An exposed tryptophan, just ahead of the active-site cysteines, marks one edge of the site on our target, a thioredoxin from an unclassified Armatimonadota bacterium. The binder is a nanobody, numbered sequentially rather than by an antibody scheme. All structures and binding changes here come from a computer's assessment of predicted interfaces, not from measurement.

Target: MSNPIIQLTTANFKSEVLDNETPILIDFWAPWCGPCRAMKPILAEVAETVAGKARIAQLNVDDEPEIASIFGISSIPTCYLMKGNRALTSFTGVLPPGEVASRILAKVDTV

Starting binder: QVQLVESGGGLVQAGGSLRLSCAASGRTSNILTMGWFRQAPGKERDIVAAIAIKSGLPYYADSVKGRFTISRDNAKNTVYLQMNSLKPEDTAVYYCNAQERKGGRFDEESSWGQGTQVTVSS

In silico complex, binder last:
């Protein structure tokens, strides 16, 4: 099952996140952020693990400062797990793929 | 600094409508987002809606989605909150908020209005 990482922008944010009830983990990142570069391979592994239950996305805070502001992003990498317009959980910093997947599944397997 | 002035609050019966306005003045060119928060007695201040100033992308709390509409008039540096199908649980002081870029990355400053009371009678 394919679960590609979605690249979020102002153009698709509403349709992919706010108007979509399938859970999505959003990685807020920037090219100048060294630790952020470690997240992409982690998220690729997580996407396979959570396929069918959650989607995985990234948002470049340099390109989308207004969206980062709405979420109050003050450090990166920061991840938000969203279901529609609700934040189910968030975390800051790089975590191992198993831990990221576990945090997602803990929220999407409950009501 | 940015100054925010709210207006449009009041008393309305359940099912009714109100329209809040928030005019921003001062140094407004660095505002990233504006929005509305509300606080009922004994509760924390919660987001109601926000709008990205340049893109117009709106965000709504789950409890108001479909009933409230946030909009902007950038020529007037003003945002509006159209509140329809009001319920008694919408009763709160509504505060306008602006987030502005200060200088560095993630260096944002919040500005708040003085608040306007919305009361929804059953």
């Amino acid at each position: 099952m394919s679960n590609p990482i979605i690249q979020l922008t102002t153009a698709n944010f509403k349709s992919e996140v706010l108007d979509n009830e399938t859970p999505i983990l959003i990685d807020f990142w920037a090219p100048w952020c060294g630790p952020c570069r470690a997240m992409k391979p982690i998220l690729a592994e997580v996407a396979e693990t959570v396929a069918g239950k959650a989607r995985i996305a990234q948002l470049n805070v340099d390109d989308e400062p207004e969206i980062a502001s709405i979420f109050g992003i003050s450090s990166i990498p920061t991840c938000y797990l969203m279901k529609g317009n609700r934040a189910l959980t968030s975390f800051t910093g790089v975590l191992p793929p198993g831990e990221v997947a576990s945090r997602i599944l803990a929220k999407v397997d409950t009501v | 600094q940015v100054q925010l002035v709210e207006s449009g609050g009041g008393l309305v019966q359940a099912g009714g409508s109100l329209r809040l306005s928030c005019a921003a003045s001062g140094r407004t060119s660095n505002i990233l987002t504006m929005g509305w928060f509300r606080q009922a007695p004994g509760k924390e201040r919660d987001i109601v809606a926000a709008i990205a100033i340049k893109s117009g992308l709106p965000y709504y709390a789950d409890s108001v989605k479909g009933r409230f509409t946030i909009s902007r008039d950038n020529a007037k540096n003003t945002v509006y909150l159209q509140m329809n199908s009001l319920k008694p649980e919408d009763t709160a002081v509504y505060y306008c908020n602006a987030q502005e870029r200060k200088g560095g990355r993630f260096d944002e400053e919040s500005s708040w209005g003085q608040g306007t009371q919305v009361t929804v009678s059953s």

The binder's CDR1 and CDR2 loops sit against the target helix spanning Pro65 to Phe71, with CDR2 also reaching the helical residues Thr10, Phe13 and Leu18. CDR3 lies by the target's Trp32 and the loop from Ile73 to Ile76. Each candidate is made from, and compared with, the best design so far, the incumbent.

After Ala52Gln/Ser55Ala, does the binder attach better than before? Prediction: no, far less well. In CDR2, Ala52 packs against the target's Glu66 and Ser55 hydrogen-bonds to it, but the candidate finds no reliable pose. Glutamine may crowd the glutamate, and alanine lacks serine's hydroxyl; either could be responsible.

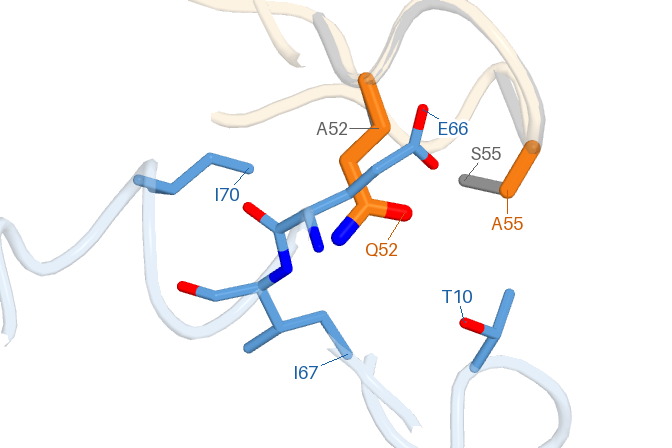
Ala52Gln/Ser55Ala overlaid on the earlier pose near target Thr10, Glu66, Ile67 and Ile70, with old side chains gray, new ones orange and target residues blue. In every panel, a dashed line is a polar contact in that particular model; the text goes by what most predictions agree on, which may be fewer bonds.

Where does Leu32Val land relative to the incumbent? Prediction: far below it. The binder's Leu32, in CDR1, rests on the target's Ser69, and with valine the placement becomes uncertain. The shorter, beta-branched side chain may reach poorly or disturb the loop.

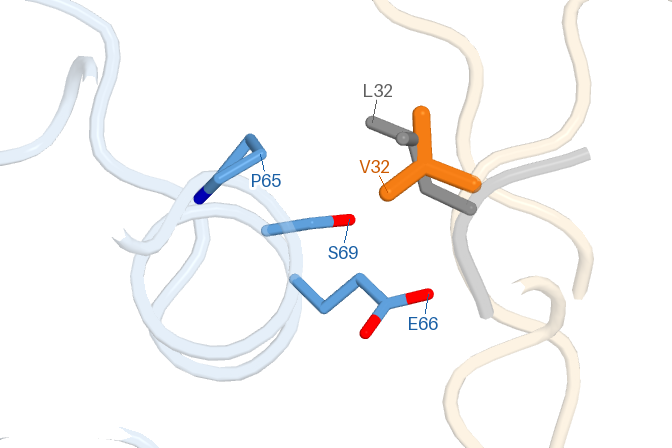
Leu32Val beside target Pro65, Glu66 and Ser69.

Is Ile53Leu/Tyr59Arg a gain, a loss or neutral for binding? Prediction: neutral. CDR2 position 53 keeps its backbone hydrogen bond to the target's Glu66. Arg59 trades tyrosine's contacts with target Leu18, Ile70 and Asn85 for a bond to the Ile70 backbone and packing on Phe71. The binder's Thr33 gains a bond to Ser69 while its Tyr60 loses one to Asn85, so the exchanges may cancel. Neither mutation is kept.

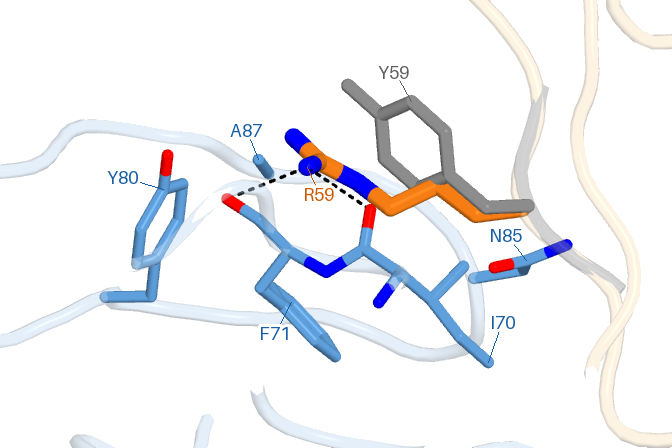
Tyr59Arg, with the old binder overlaid on the new pose, near target Ile70, Phe71 and Asn85.

Suppose your budget covers only improvements: does Lys54Tyr qualify? Prediction: it doesn't; binding drops sharply. Lys54 in CDR2 bonds to the target's Glu66 through its backbone, which tyrosine could also do, yet no dependable pose emerges. The contacts do not explain this.

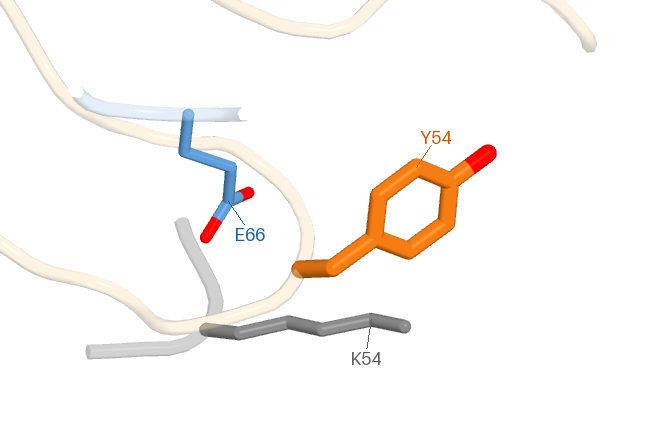
Lys54Tyr next to target Glu66.

Is binding lower or higher after Thr33Met? Prediction: much lower. Thr33 in CDR1 only grazes the target's Glu66, Ser69 and Ile70, and methionine leaves the complex unsettled. A light contact need not mean spare room: the longer side chain may not fit against the helix.

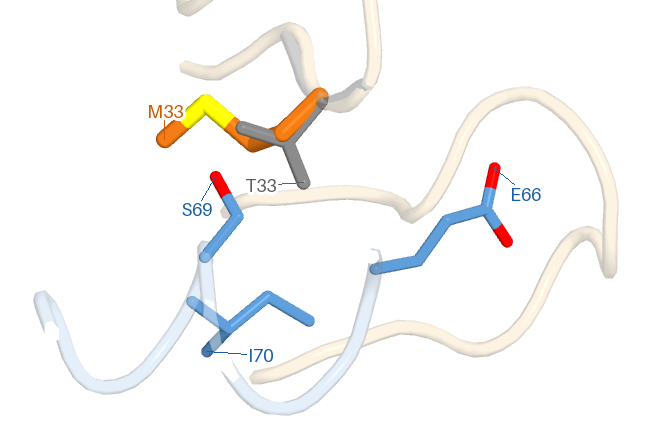
Thr33Met overlaid on the earlier pose, facing target Glu66, Ser69 and Ile70.

Should Thr33Ile/Arg105Lys count as gaining binding? Prediction: no, it loses heavily, with no trustworthy pose. Isoleucine replaces threonine's hydroxyl with hydrocarbon, while lysine removes the flat guanidinium of the CDR3 arginine that lies against the target's Trp32. Together with the methionine result, this suggests position 33 prefers something small and polar, though lysine may share the blame.

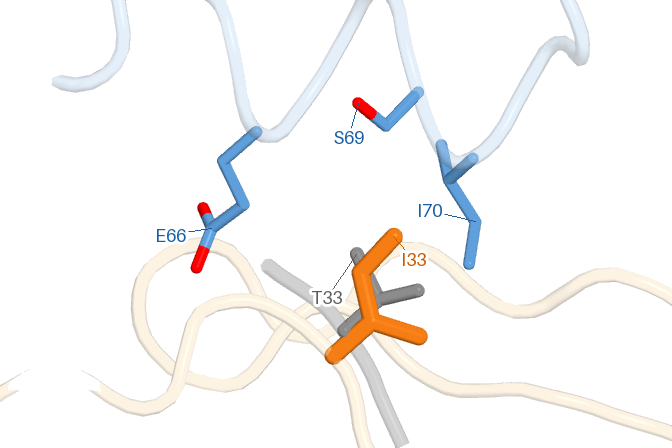
Thr33Ile facing target Glu66, Ser69 and Ile70.

Does Phe106Val make the binder attach better? Prediction: no, about as before. Phe106 in CDR3 touches the target's Trp32, Val61, Ile73, Ser74 and Ile76, whereas valine retains only Ser74. New contacts from the binder's Leu32 to Pro65 and Thr33 to Ser69 may compensate. The ring appears dispensable, but the incumbent stays.

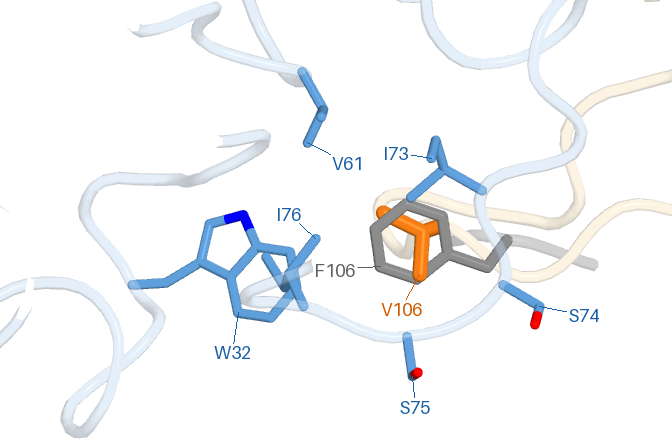
Phe106Val among target Trp32, Val61, Ile73, Ser74 and Ile76.

Where does Tyr59Gln/Phe106Trp stand against the incumbent? Prediction: far below it, without a credible pose. Glutamine removes the ring lying on the target's Leu18 and Ile70, and tryptophan may be too bulky beside the Ile73 loop. Both positions have tolerated other replacements, and we cannot tell which matters here.

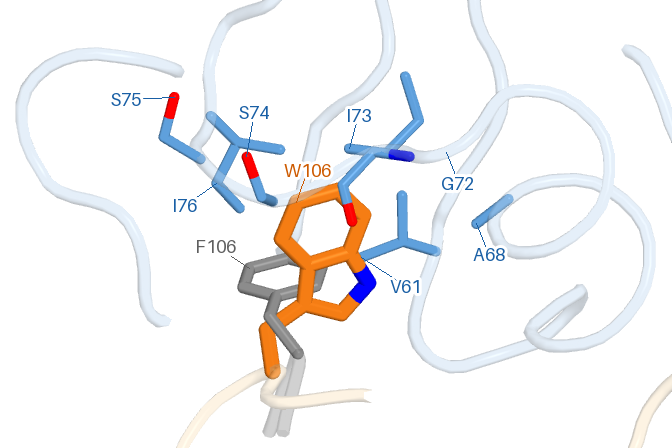
Phe106Trp overlaid on the earlier pose near target Val61, Ile73, Ser74 and Ile76.

Would you label Pro58Tyr a gain, a loss or neutral? Prediction: a loss. Pro58 in CDR2 merely brushes the target's Leu18, yet the candidate's pose is doubtful. Proline's rigidity may help position its neighbours, Leu57 and Tyr59.

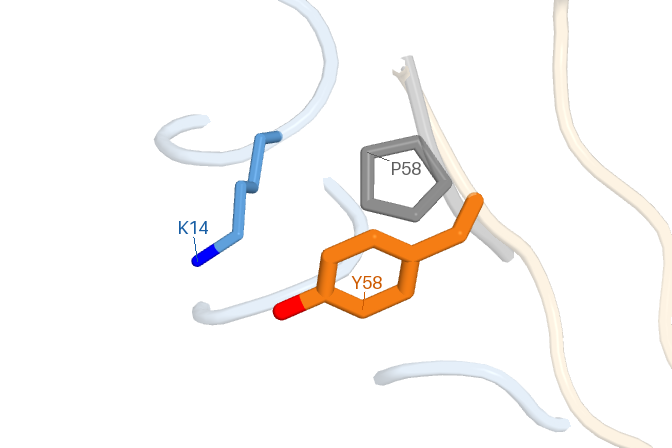
Pro58Tyr near target Lys14.

If only better binders earn a place, does Leu57Tyr qualify? Prediction: it doesn't; binding falls steeply. Leu57 in CDR2 nestles against the target's Phe13 and Ile67, and tyrosine yields no convincing complex. Its size or its polar hydroxyl could be unwelcome in this greasy patch.

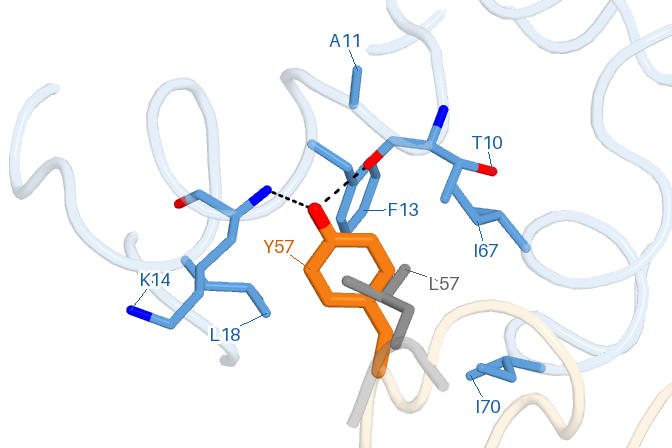
Leu57Tyr near target Phe13, Leu18, Ile67 and Ile70.

Is binding lower or higher after Leu57Phe/Glu108Tyr? Prediction: higher. Phe57 spreads over the target's Thr10, Phe13, Leu18 and Ile70. In CDR3, Tyr108 gives up glutamate's hydrogen bond to Ser69 and only skims Pro65 and Ile73, while the binder's Thr33 now bonds to Ser69. The broader nonpolar packing is a plausible cause, although this pair cannot assign credit. Both mutations enter the incumbent.

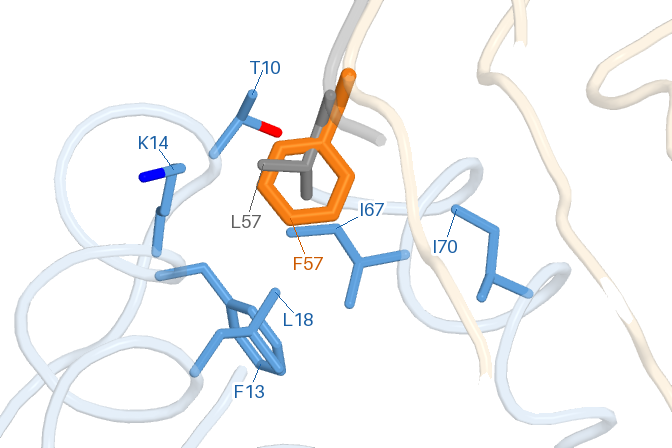
Leu57Phe among target Thr10, Phe13, Leu18 and Ile70.

Is Phe57Ser a gain-of-binding mutation? Prediction: no, it brings a large loss. The ring's packing around the target's Phe13 and Leu18 gives way to an unresolved pose. Serine is probably too small and polar to cover the patch.

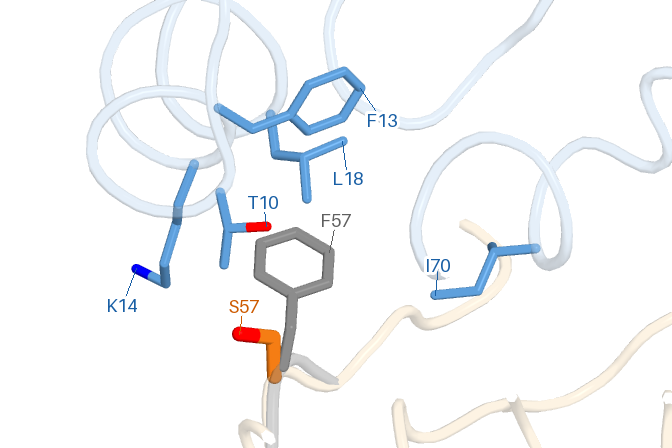
Phe57Ser overlaid on the earlier pose near target Thr10, Phe13, Leu18 and Ile70.

After Gln99Arg/Arg105Tyr, does the binder attach better? Prediction: yes, it does. In CDR3, Gln99 hardly reaches the target's Ser69, but the longer arginine hydrogen-bonds to its backbone. Carbonyls near a helix's end are good partners for such a donor. Tyr105 takes over arginine's packing on the target's Trp32. Either change may help, and both are carried forward.

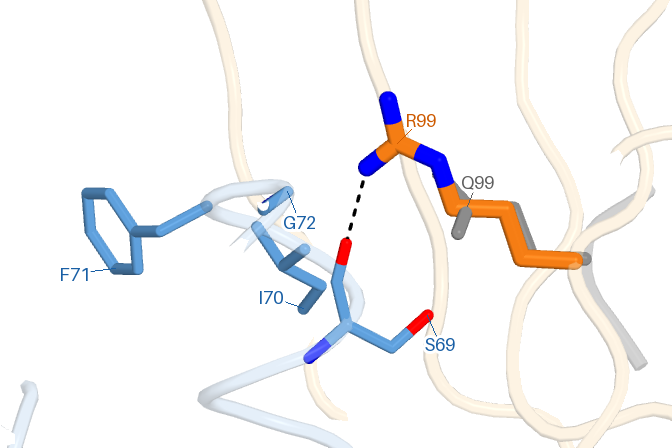
Gln99Arg beside target Ser69, Ile70, Phe71 and Gly72.

Where does Phe57Leu land relative to the incumbent? Prediction: below it. Leucine keeps the target's Phe13 and Ile67 but lets go of Thr10, Lys14 and Leu18. The binder's Thr33 and Lys65 also lose contacts, though its Tyr59 gains packing on Asn85. This reversal isolates a benefit from phenylalanine, and suggests that tyrosine's earlier trouble came from its hydroxyl.

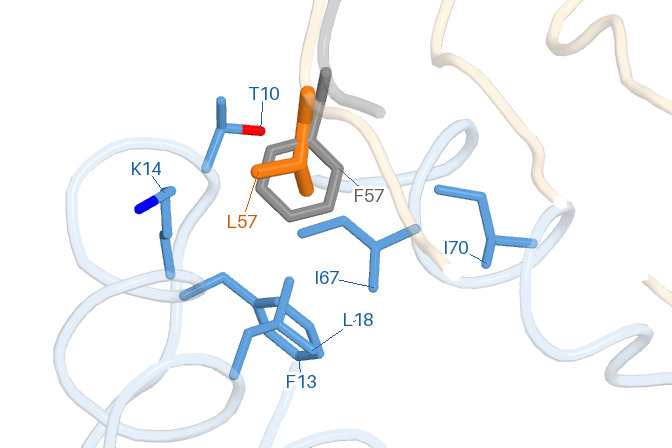
Phe57Leu near target Thr10, Phe13, Lys14, Leu18 and Ile67.

Is Ser55Asn/Tyr105Asp a gain, a loss or neutral? Prediction: a large loss. The binder settles into a different pose: Asn55 leaves the target's Glu66 for the Gly72 backbone, and Asp105 leaves Trp32 for Asn85, Arg86 and Ala87. The new hydrogen bonds apparently cannot replace the original arrangement, though either mutation could cause the move.

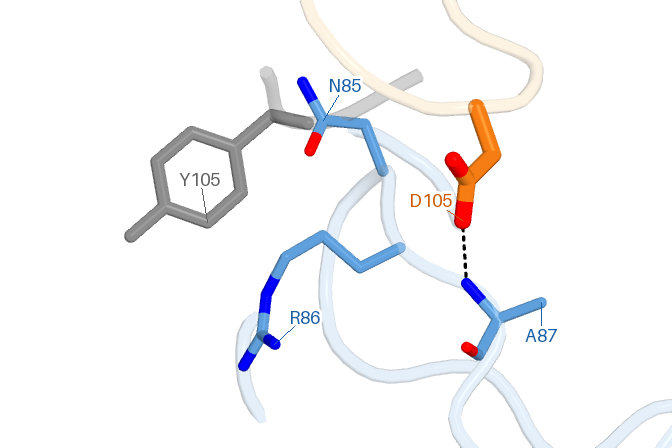
Tyr105Asp, with the old binder overlaid on the new pose, near target Asn85, Arg86 and Ala87.

On a budget reserved for improvements, does Leu32Val/Phe57Tyr qualify? Prediction: it doesn't; binding goes far down. The binder's contacts at the target's Ser69 and around Phe13 give way to an indeterminate pose. Valine at 32 and tyrosine at 57 have each fared badly alone, so both may contribute.

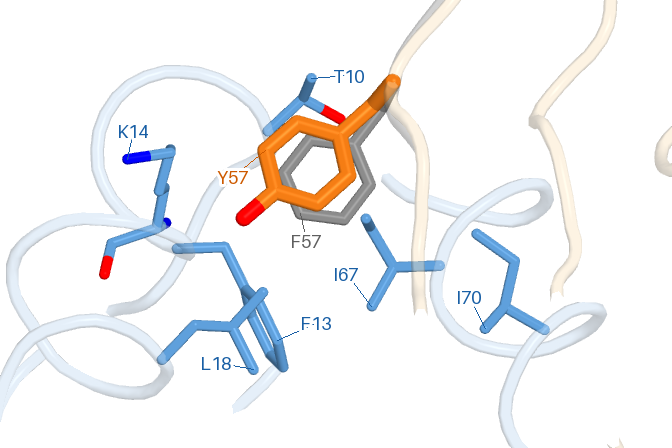
Phe57Tyr overlaid on the earlier pose near target Phe13, Lys14, Leu18 and Ile67.

Is binding lower or higher after Phe106Ile? Prediction: higher. Isoleucine releases the target's Trp32, keeps Val61, Ile73 and Ser74, and adds Ser75 and Ile76. It may fit this loop more snugly than a ring while reaching farther than valine, which was tried in an earlier background. The mutation is kept.

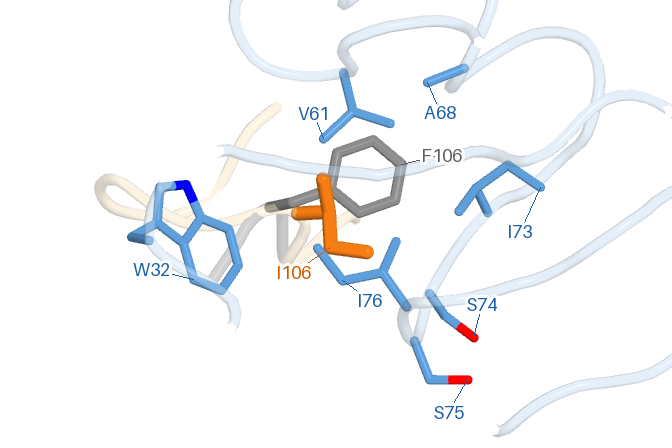
Phe106Ile among target Val61, Ile73, Ser74, Ser75 and Ile76.

The best design overall carries Leu57Phe/Gln99Arg/Arg105Tyr/Phe106Ile/Glu108Tyr. It is predicted to bind far better than the starting binder, with a confidently modelled interface.

Final binder: QVQLVESGGGLVQAGGSLRLSCAASGRTSNILTMGWFRQAPGKERDIVAAIAIKSGFPYYADSVKGRFTISRDNAKNTVYLQMNSLKPEDTAVYYCNARERKGGYIDYESSWGQGTQVTVSS

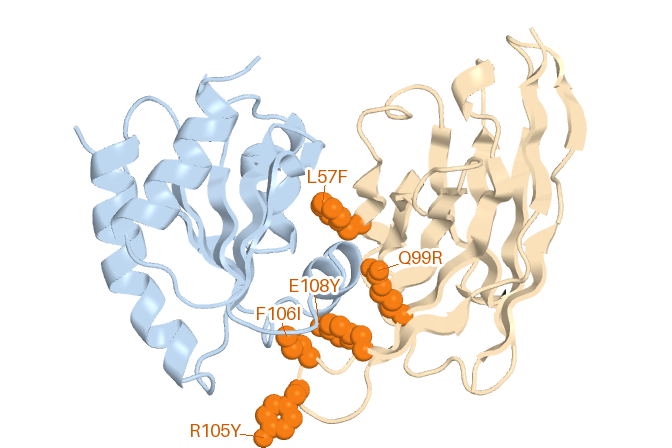
The whole final complex, with the target pale blue, the binder pale orange and side chains that differ from the start as orange spheres.

What, then, does this target want? The predictions favor a binder that cups the target's Glu66 with the backbone of CDR2 residues 53 to 55 and the Ser55 hydroxyl, with a small Ala52 alongside. Against the same helix, they favor Leu32, a compact Thr33 bonding to Ser69, and Arg99 reaching the backbone of Ser69 and Ile70.

On either side, they favor well-fitted packing: phenylalanine at binder position 57 for the target's Phe13 and Leu18 patch, and isoleucine at 106 for the loop from Ile73 to Ile76. Tyr105 lies on the target's Trp32 and Tyr108 on Ala68, Ser69 and Ile73, although neither mutation was tested alone. The binder's Tyr59, Tyr60 and Lys65 complete the interface at the target's Asn85.

The predictions argue against tyrosine or serine at binder position 57, valine at 32, methionine at 33, and tyrosine at 54 or 58. Replacing Ser55 also looks risky, though that evidence comes only from paired mutations.